# Minibinder replacements against a Mos1 transposase HTH domain-containing protein

The target is a Mos1 transposase HTH domain-containing protein from Aromia moschata.

Target sequence: MQRWLEQRMAIKFCVKLEKSAAETIPMLKKAFGVDCLSDRQIFRWQKAFAEGREDVNDDNRVGRPSISSSDDNVKQI

Starting binder: MERKIRFVEKVLEDTEKLIERAKGNPRYARTLREFADLLRDFLNNPPTSEEEFNRFVRRALMIFRELFSFPEGRRDMVEMFNRDL

Predicted complex (target, then binder):
């Protein structure tokens, strides 16, 4: 459960360095091997961070195809 | 490139602060220094190709994973990366 936390931060690190999901996926696969998140999960987290999500914690591993952006996305600088 | 440089500068600054606080755990402090050294090398010698940049990123991820092997590292990295960088 907690191993996904370190992978989410690795994804955020890649996003801040302006790496695409396509570039990020192979980097995570190489770093984490068999413990790596699925490509779909990497893409979801990469997109979330690219769209401004800051929080790496949580129970949000239960993903829905349309992520609820129900105004929890407060404008932050 | 300036956004990437600014991000790396912020991570380096925070990493250097953690090194000072990690003196009670020499192995953690050493790993933090490896991370800081990599980030500083990026700032001093920015990559000139996408492949060089990807090498930097891959090396950074390996050190980052090692930082997570320490209980202090997991907490410190969560605290650092939960902020708006």
């Amino acid at each position: 459960m907690q191993r996904w936390l370190e992978q989410r931060m690795a994804i955020k690190f890649c996003v801040k360095l302006e790496k695409s999901a396509a570039e990020t996926i192979p980097m995570l696969k190489k770093a984490f091997g068999v413990d790596c998140l699925s490509d779909r999960q990497i893409f979801r987290w990469q997109k979330a961070f690219a769209e401004g999500r800051e929080d790496v914690n949580d129970d949000n591993r239960v993903g829905r195809p349309s992520i609820s952006s129900s105004d929890d996305n407060v404008k932050q600088i | 490139m300036e956004r990437k440089i600014r991000f790396v500068e912020k991570v380096l600054e925070d990493t250097e602060k953690l090194i000072e606080r990690a003196k009670g755990n020499p192995r953690y402090a050493r790993t933090l220094r490896e991370f800081a050294d990599l980030l500083r090398d990026f700032l001093n010698n920015p990559p000139t190709s996408e492949e060089e940049f990807n090498r930097f990123v891959r090396r950074a991820l390996m050190i980052f994973r090692e930082l997570f092997s320490f209980p202090e590292g997991r907490r410190d990295m969560v605290e650092m990366f939960n902020r708006d960088l």

Every structure and effect described here comes from computational prediction, not measurement.

## Trial 1: F53->Y

The starting binder serves as the template, the best design so far, against which a replacement is judged. Its F53, in helix 3, rests against target L17 and K19. Tyrosine is predicted to be neutral, so the template stands. The new hydroxyl hydrogen-bonds to the backbone of target L17, but binder K4 loses its salt bridge to target E18, possibly offsetting that bond.

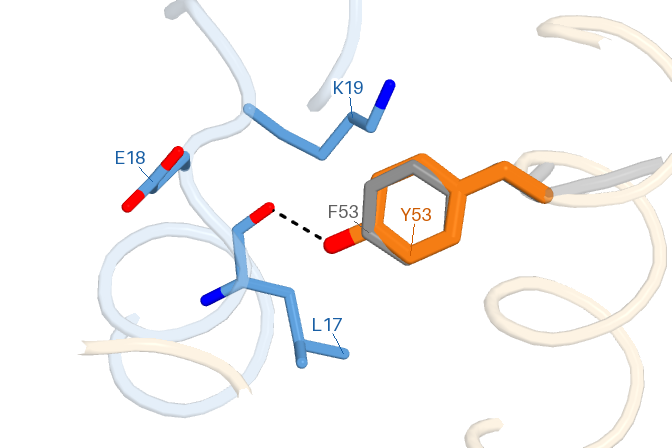
F53->Y beside target L17, E18 and K19, with the old side chain gray, the new one orange and target residues blue. Each close-up shows one of several predicted models, with close polar atoms joined by dashes; the description keeps to bonds found in a majority of the models.

## Trial 2: F68->I

Binder F68, in helix 3, lies against target E6 and M9. Isoleucine performs about the same in silico and is not kept. It touches only E6, which gains a salt bridge from binder R74, so an aromatic ring seems optional here.

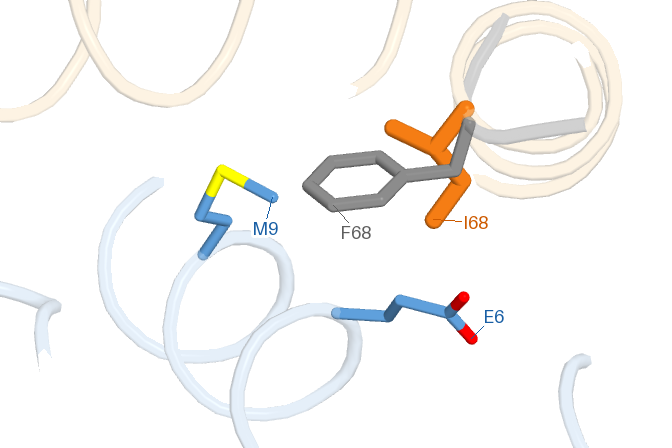
F68->I with target E6 and M9.

## Trial 3: K4->P

Near the start of helix 1, binder K4 contacts target L17 and E18, pairing with the latter's charge. Proline brings a predicted gain and enters the template. It touches both residues without the salt bridge, so the contacts alone do not explain the gain. Proline often suits a helix's first turn and may steady this end.

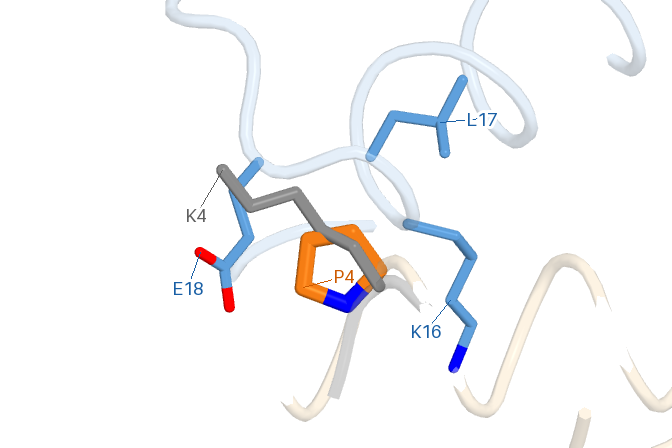
K4->P with target K16, L17 and E18.

## Trial 4: V57->I

Binder V57, in helix 3, meets target L17 and M27. The replacement is predicted to be neutral, and valine stays. Isoleucine also reaches target F13 and K19, suggesting room for another methyl group but little need for it.

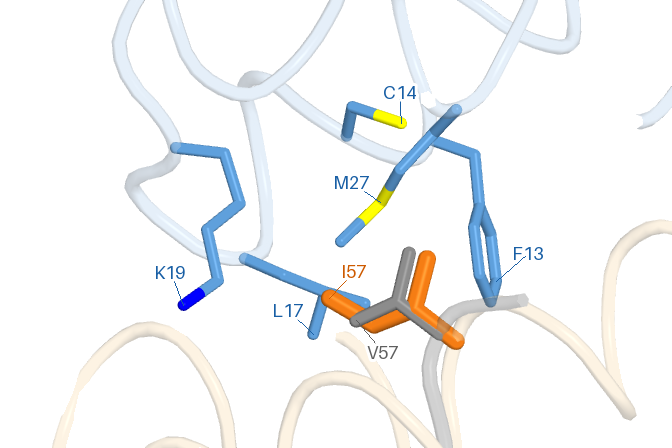
V57->I among target F13, C14, L17, K19 and M27.

## Trial 5: N54->S

In helix 3, binder N54 hydrogen-bonds to target K19 and leans on target M27. Serine is computed to be unfavorable and is dropped. It only grazes them, and binder L61 also loses M27. Serine is probably too short to do the amide's job.

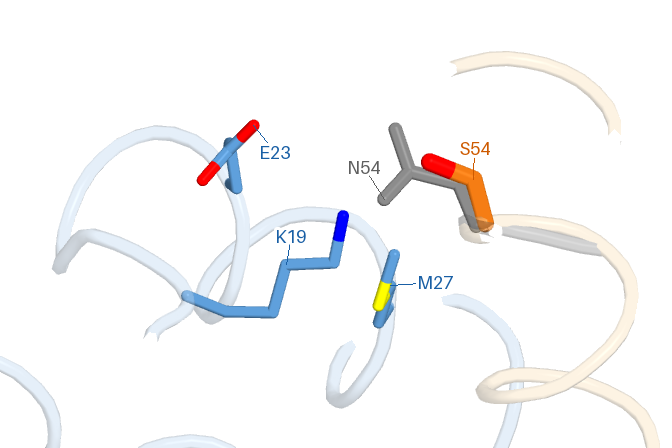
N54->S with target K19, E23 and M27.

## Trial 6: R83->K

Binder R83, in the C-terminal tail, makes a backbone hydrogen bond to target K12. Lysine leaves predicted binding about level and is not adopted. It merely brushes target K12 and E54, so that bond may matter little by itself.

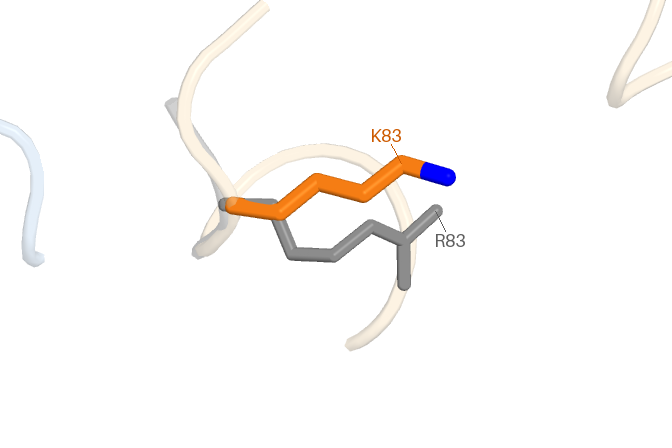
R83->K, with no target residue close enough to draw.

## Trial 7: R3->F

In the template, R3 of helix 1 forms a salt bridge with target E18. Phenylalanine underperforms in silico, so arginine remains. The ring finds no lasting contact, and binder P4 loses E18 too. With K4 already replaced, R3 may be what holds this end to the glutamate.

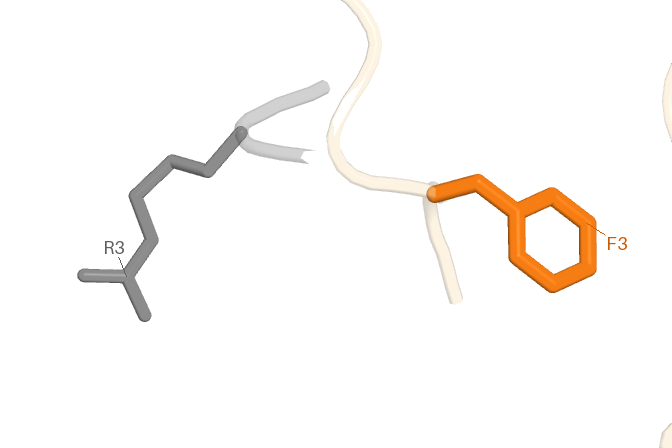
R3->F, with the old binder laid onto the new pose and no target residue near enough to draw.

## Trial 8: R58->Y

Binder R58, in helix 3, lies against target M27. The replacement makes no clear predicted difference and is set aside. Tyrosine contacts target K30 and A31 instead, apparently an even trade.

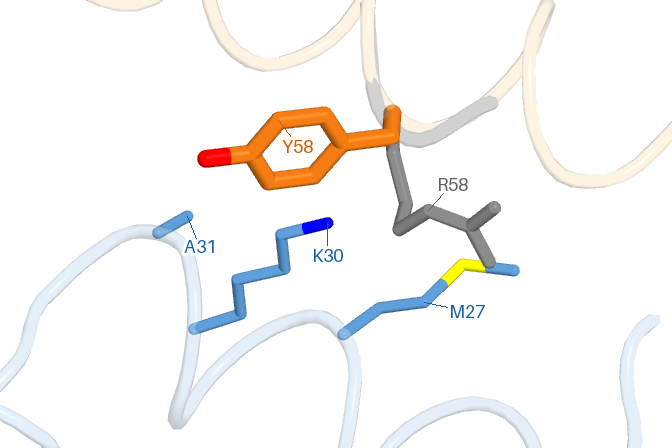
R58->Y with target M27, K30 and A31.

## Trial 9: A60->R and F81->L

Binder A60, in helix 3, touches target F13. Binder F81, in helix 4, covers target M9 and F13 and hydrogen-bonds through its backbone to target K12. The pair gives a large predicted loss and is discarded. No reliable bound arrangement emerges, so new contacts cannot be read. Crowding by arginine and removal of the ring are both plausible causes.

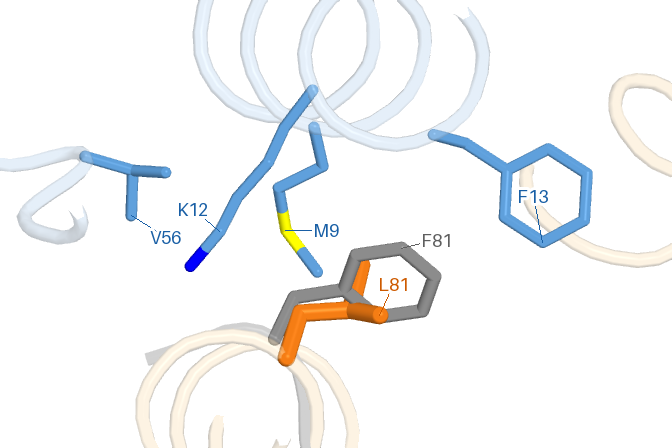
F81->L with target M9, K12, F13 and V56.

## Trial 10: R3->N and F81->V

These replacements alter binder R3, the partner of target E18, and binder F81, which meets target M9, K12 and F13. Together they are predicted to weaken binding, and neither is kept. Asparagine hardly reaches E18, while valine retains only M9. The missing charge pair, the reduced hydrophobic cover or both could be responsible.

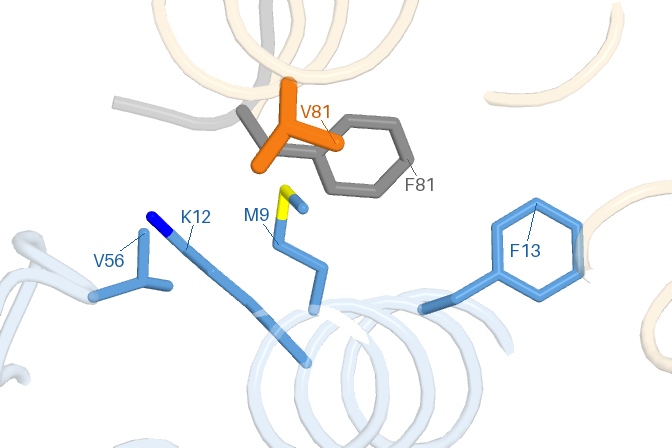
F81->V with target M9, K12, F13 and V56.

## Trial 11: L61->F

Binder L61, in helix 3, sits against target A10 and M27. Phenylalanine is predicted to be deleterious, and leucine stays. The ring adds target C14, L28 and A31, but binder M62 and R65 lose A31, and binder V78 loses target M9. Its bulk may push neighboring side chains off the surface.

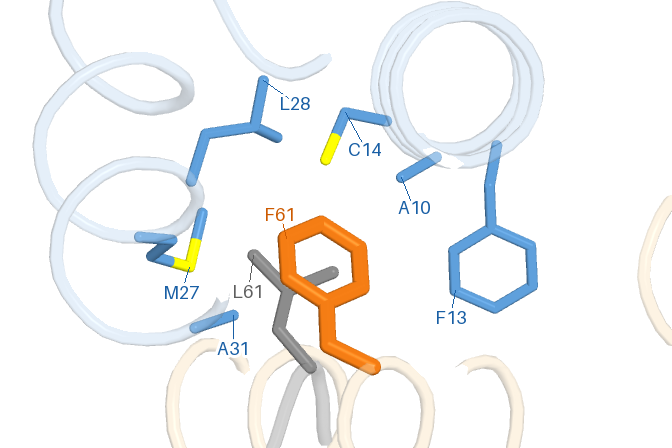
L61->F among target A10, F13, C14, M27, L28 and A31.

## Trial 12: N82->Q

In the binder's tail, N82 hydrogen-bonds to the backbone of target V56. Glutamine is computed to be neutral, leaving the template unchanged. It holds no persistent contact, and the backbone bond from binder F81 to target K12 also disappears, suggesting that these bonds contribute little.

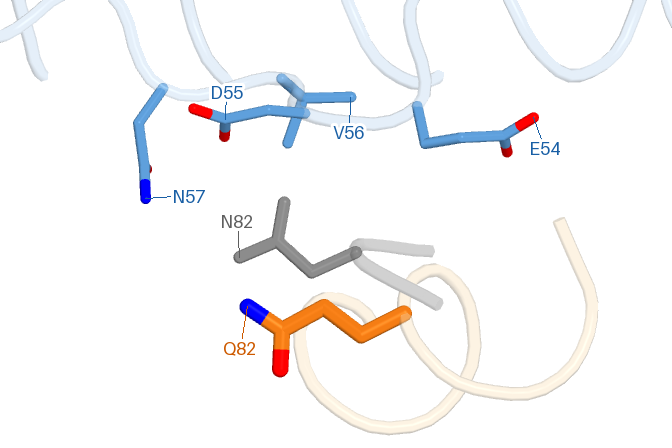
N82->Q with target E54, D55, V56 and N57.

## Trial 13: F7->D and R74->H

Binder F7, in helix 1, nestles against target F13, K16 and L17, while binder R74, in helix 4, hydrogen-bonds to target Q2. The combination underperforms badly in silico and is dropped. Aspartate scarcely touches K16, and histidine only skims Q2. Swapping a ring for a charge beside a hydrophobic patch is a likely cost, though the two effects cannot be separated.

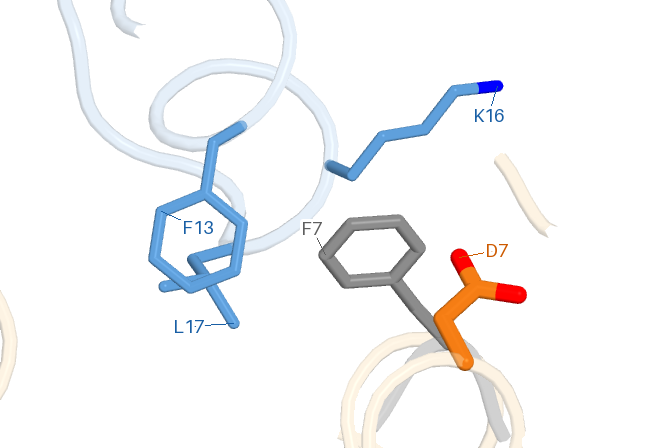
F7->D with target F13, K16 and L17.

## Trial 14: F53->L and A60->G

In helix 3, binder F53 contacts target L17 and K19, and binder A60 contacts target F13. The pair outperforms the template in silico, and both replacements are carried forward. Leucine keeps only K19, and glycine has little contact with F13. However, binder F56 now reaches target L17, and binder V57 gains F13 and K19. Smaller side chains may let the helix settle closer, though neither replacement can be credited alone.

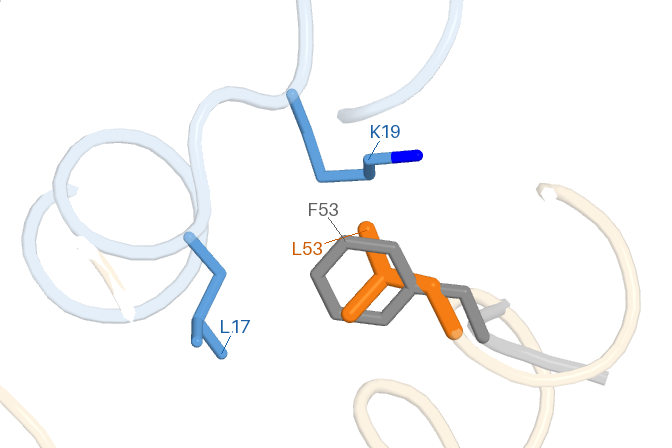
F53->L with target L17 and K19.

## Trial 15: G60->D

The template's G60 only grazes target F13. Aspartate is computed to be strongly unfavorable, so glycine remains. The new side chain presses on F13, which binder V57 and L61 no longer reach, and binder F7 loses target L17. A carboxylate here probably disrupts hydrophobic packing and is costly to bury.

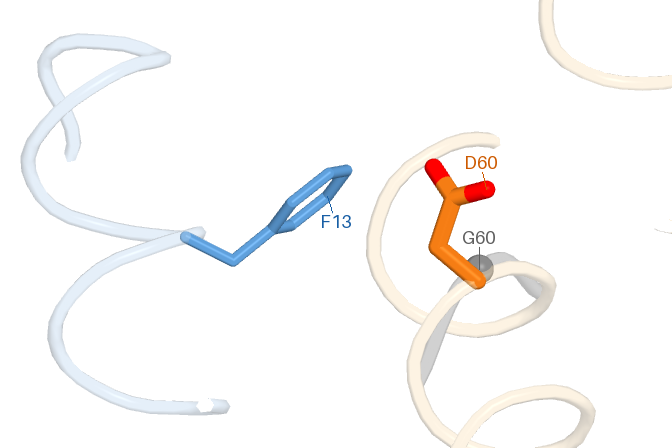
G60->D with target F13.

## Trial 16: F7->Y

Binder F7 lies against target F13, K16 and L17. Tyrosine is predicted to weaken binding sharply and is not kept. It retains F13 and K16 but loses L17, and the binder's tail gives up contacts with target K12 and E54. The site may have neither room nor a partner for the hydroxyl.

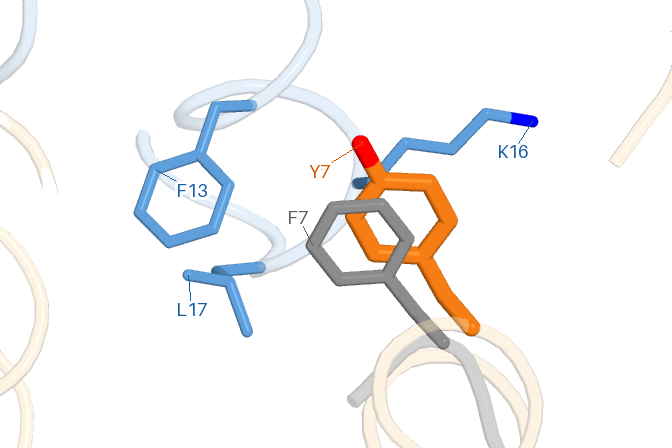
F7->Y with target F13, K16 and L17.

## Trial 17: L61->A

Binder L61 now contacts target A10, F13, C14 and M27. A large predicted loss follows the replacement, and the template stands. Alanine makes no stable contact, probably leaving a cavity. Since phenylalanine also underperforms in silico, this pocket appears to suit a medium-sized hydrophobic residue.

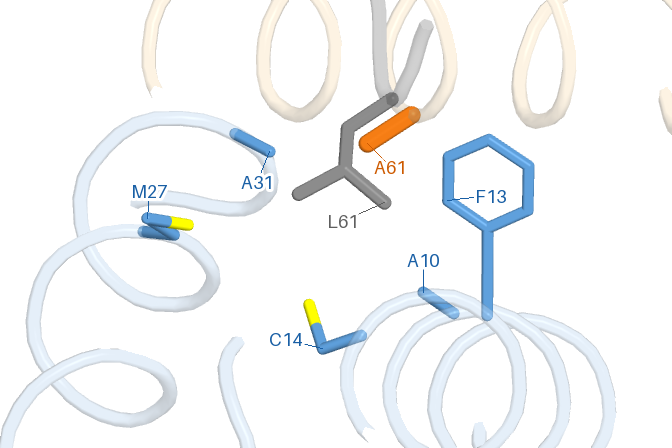
L61->A among target A10, F13, C14, M27 and A31.

## Trial 18: R58->Y and F68->K

Binder R58 touches target M27, and binder F68 touches target E6 and M9. Together the replacements are predicted to be highly deleterious, and both are dropped. Tyrosine again meets target K30 and A31. Lysine leaves M9 and forms a salt bridge with E6, while binder R65 loses its own. R58->Y was neutral on an earlier template, so suspicion falls on lysine competing with R65, but this is not isolated.

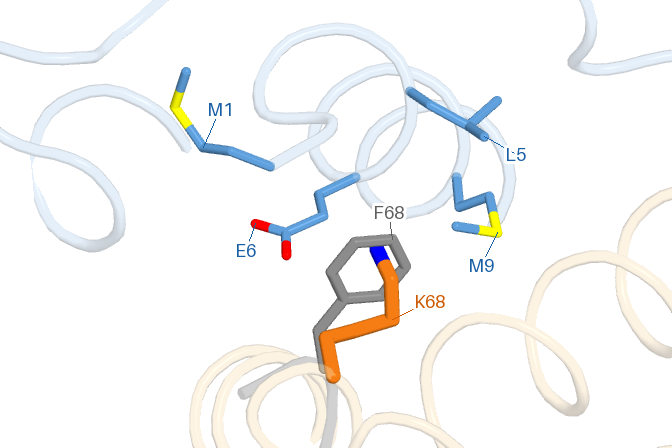
F68->K with target M1, L5, E6 and M9.

## Trial 19: T15->V and V57->I

Binder T15, in helix 1, has no regular contact with the target, whereas binder V57 meets target F13, L17, K19 and M27. The pair underperforms in silico and is not adopted. V15 also stays clear of the target, and I57 keeps the same partners, so the contacts offer little explanation. V57->I was neutral earlier, but the template has since changed, and either replacement could be responsible.

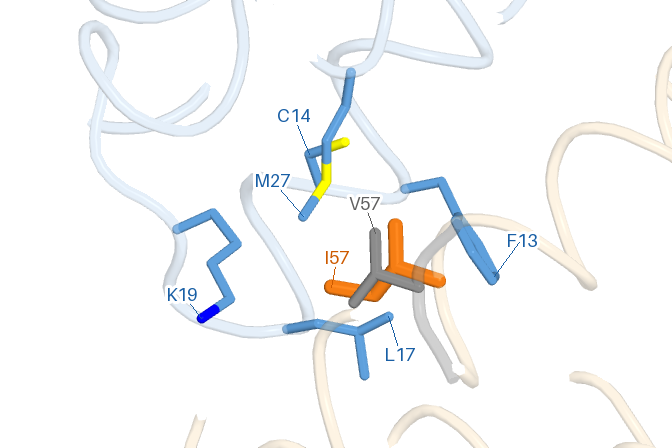
V57->I among target F13, C14, L17, K19 and M27.

## The final design and what the target wants

The best design carries K4->P, F53->L and A60->G. It far outperforms the starting binder in silico, and its interface is predicted with confidence.

Final binder: MERPIRFVEKVLEDTEKLIERAKGNPRYARTLREFADLLRDFLNNPPTSEEELNRFVRRGLMIFRELFSFPEGRRDMVEMFNRDL

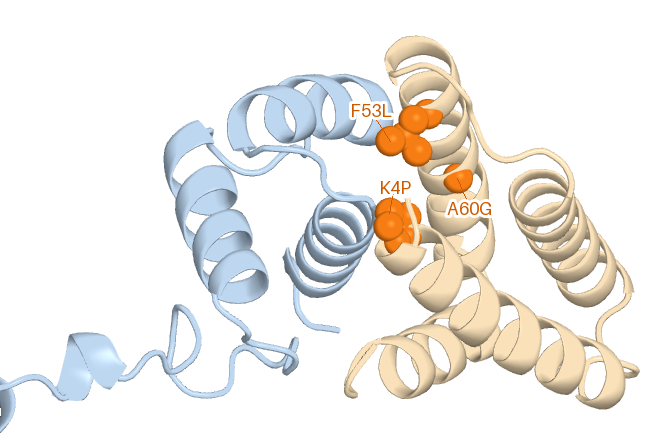
The final complex, with the target pale blue, the binder pale orange and side chains that differ from the start as orange spheres.

The predictions favor close hydrophobic packing over target M9, A10, F13, C14, L17 and M27. On the binder, that means phenylalanine at 7, leucine at 61, valine at 57 and a very small residue at 60, with glycine favored there together with leucine at 53. Binder F64, F68, M77, V78 and F81 cover target M9. Position 68 tolerates isoleucine, while F81 seems worth keeping, although it was only replaced in pairs.

Around this core, the predictions favor proline at binder position 4, arginine at 3, which pairs with target E18 in an earlier template, and asparagine at 54 to bond with target K19. Binder R65 pairs with target E6 in the model but was never replaced. Positions 58, 82 and 83 each tolerate the single replacement tried.

The predictions disfavor a charge at binder position 60, a polar group at 7, a much larger or smaller residue at 61, a short one at 54 and probably lysine at 68. Added contacts alone do not secure a predicted gain, and fit around target F13 appears to matter more.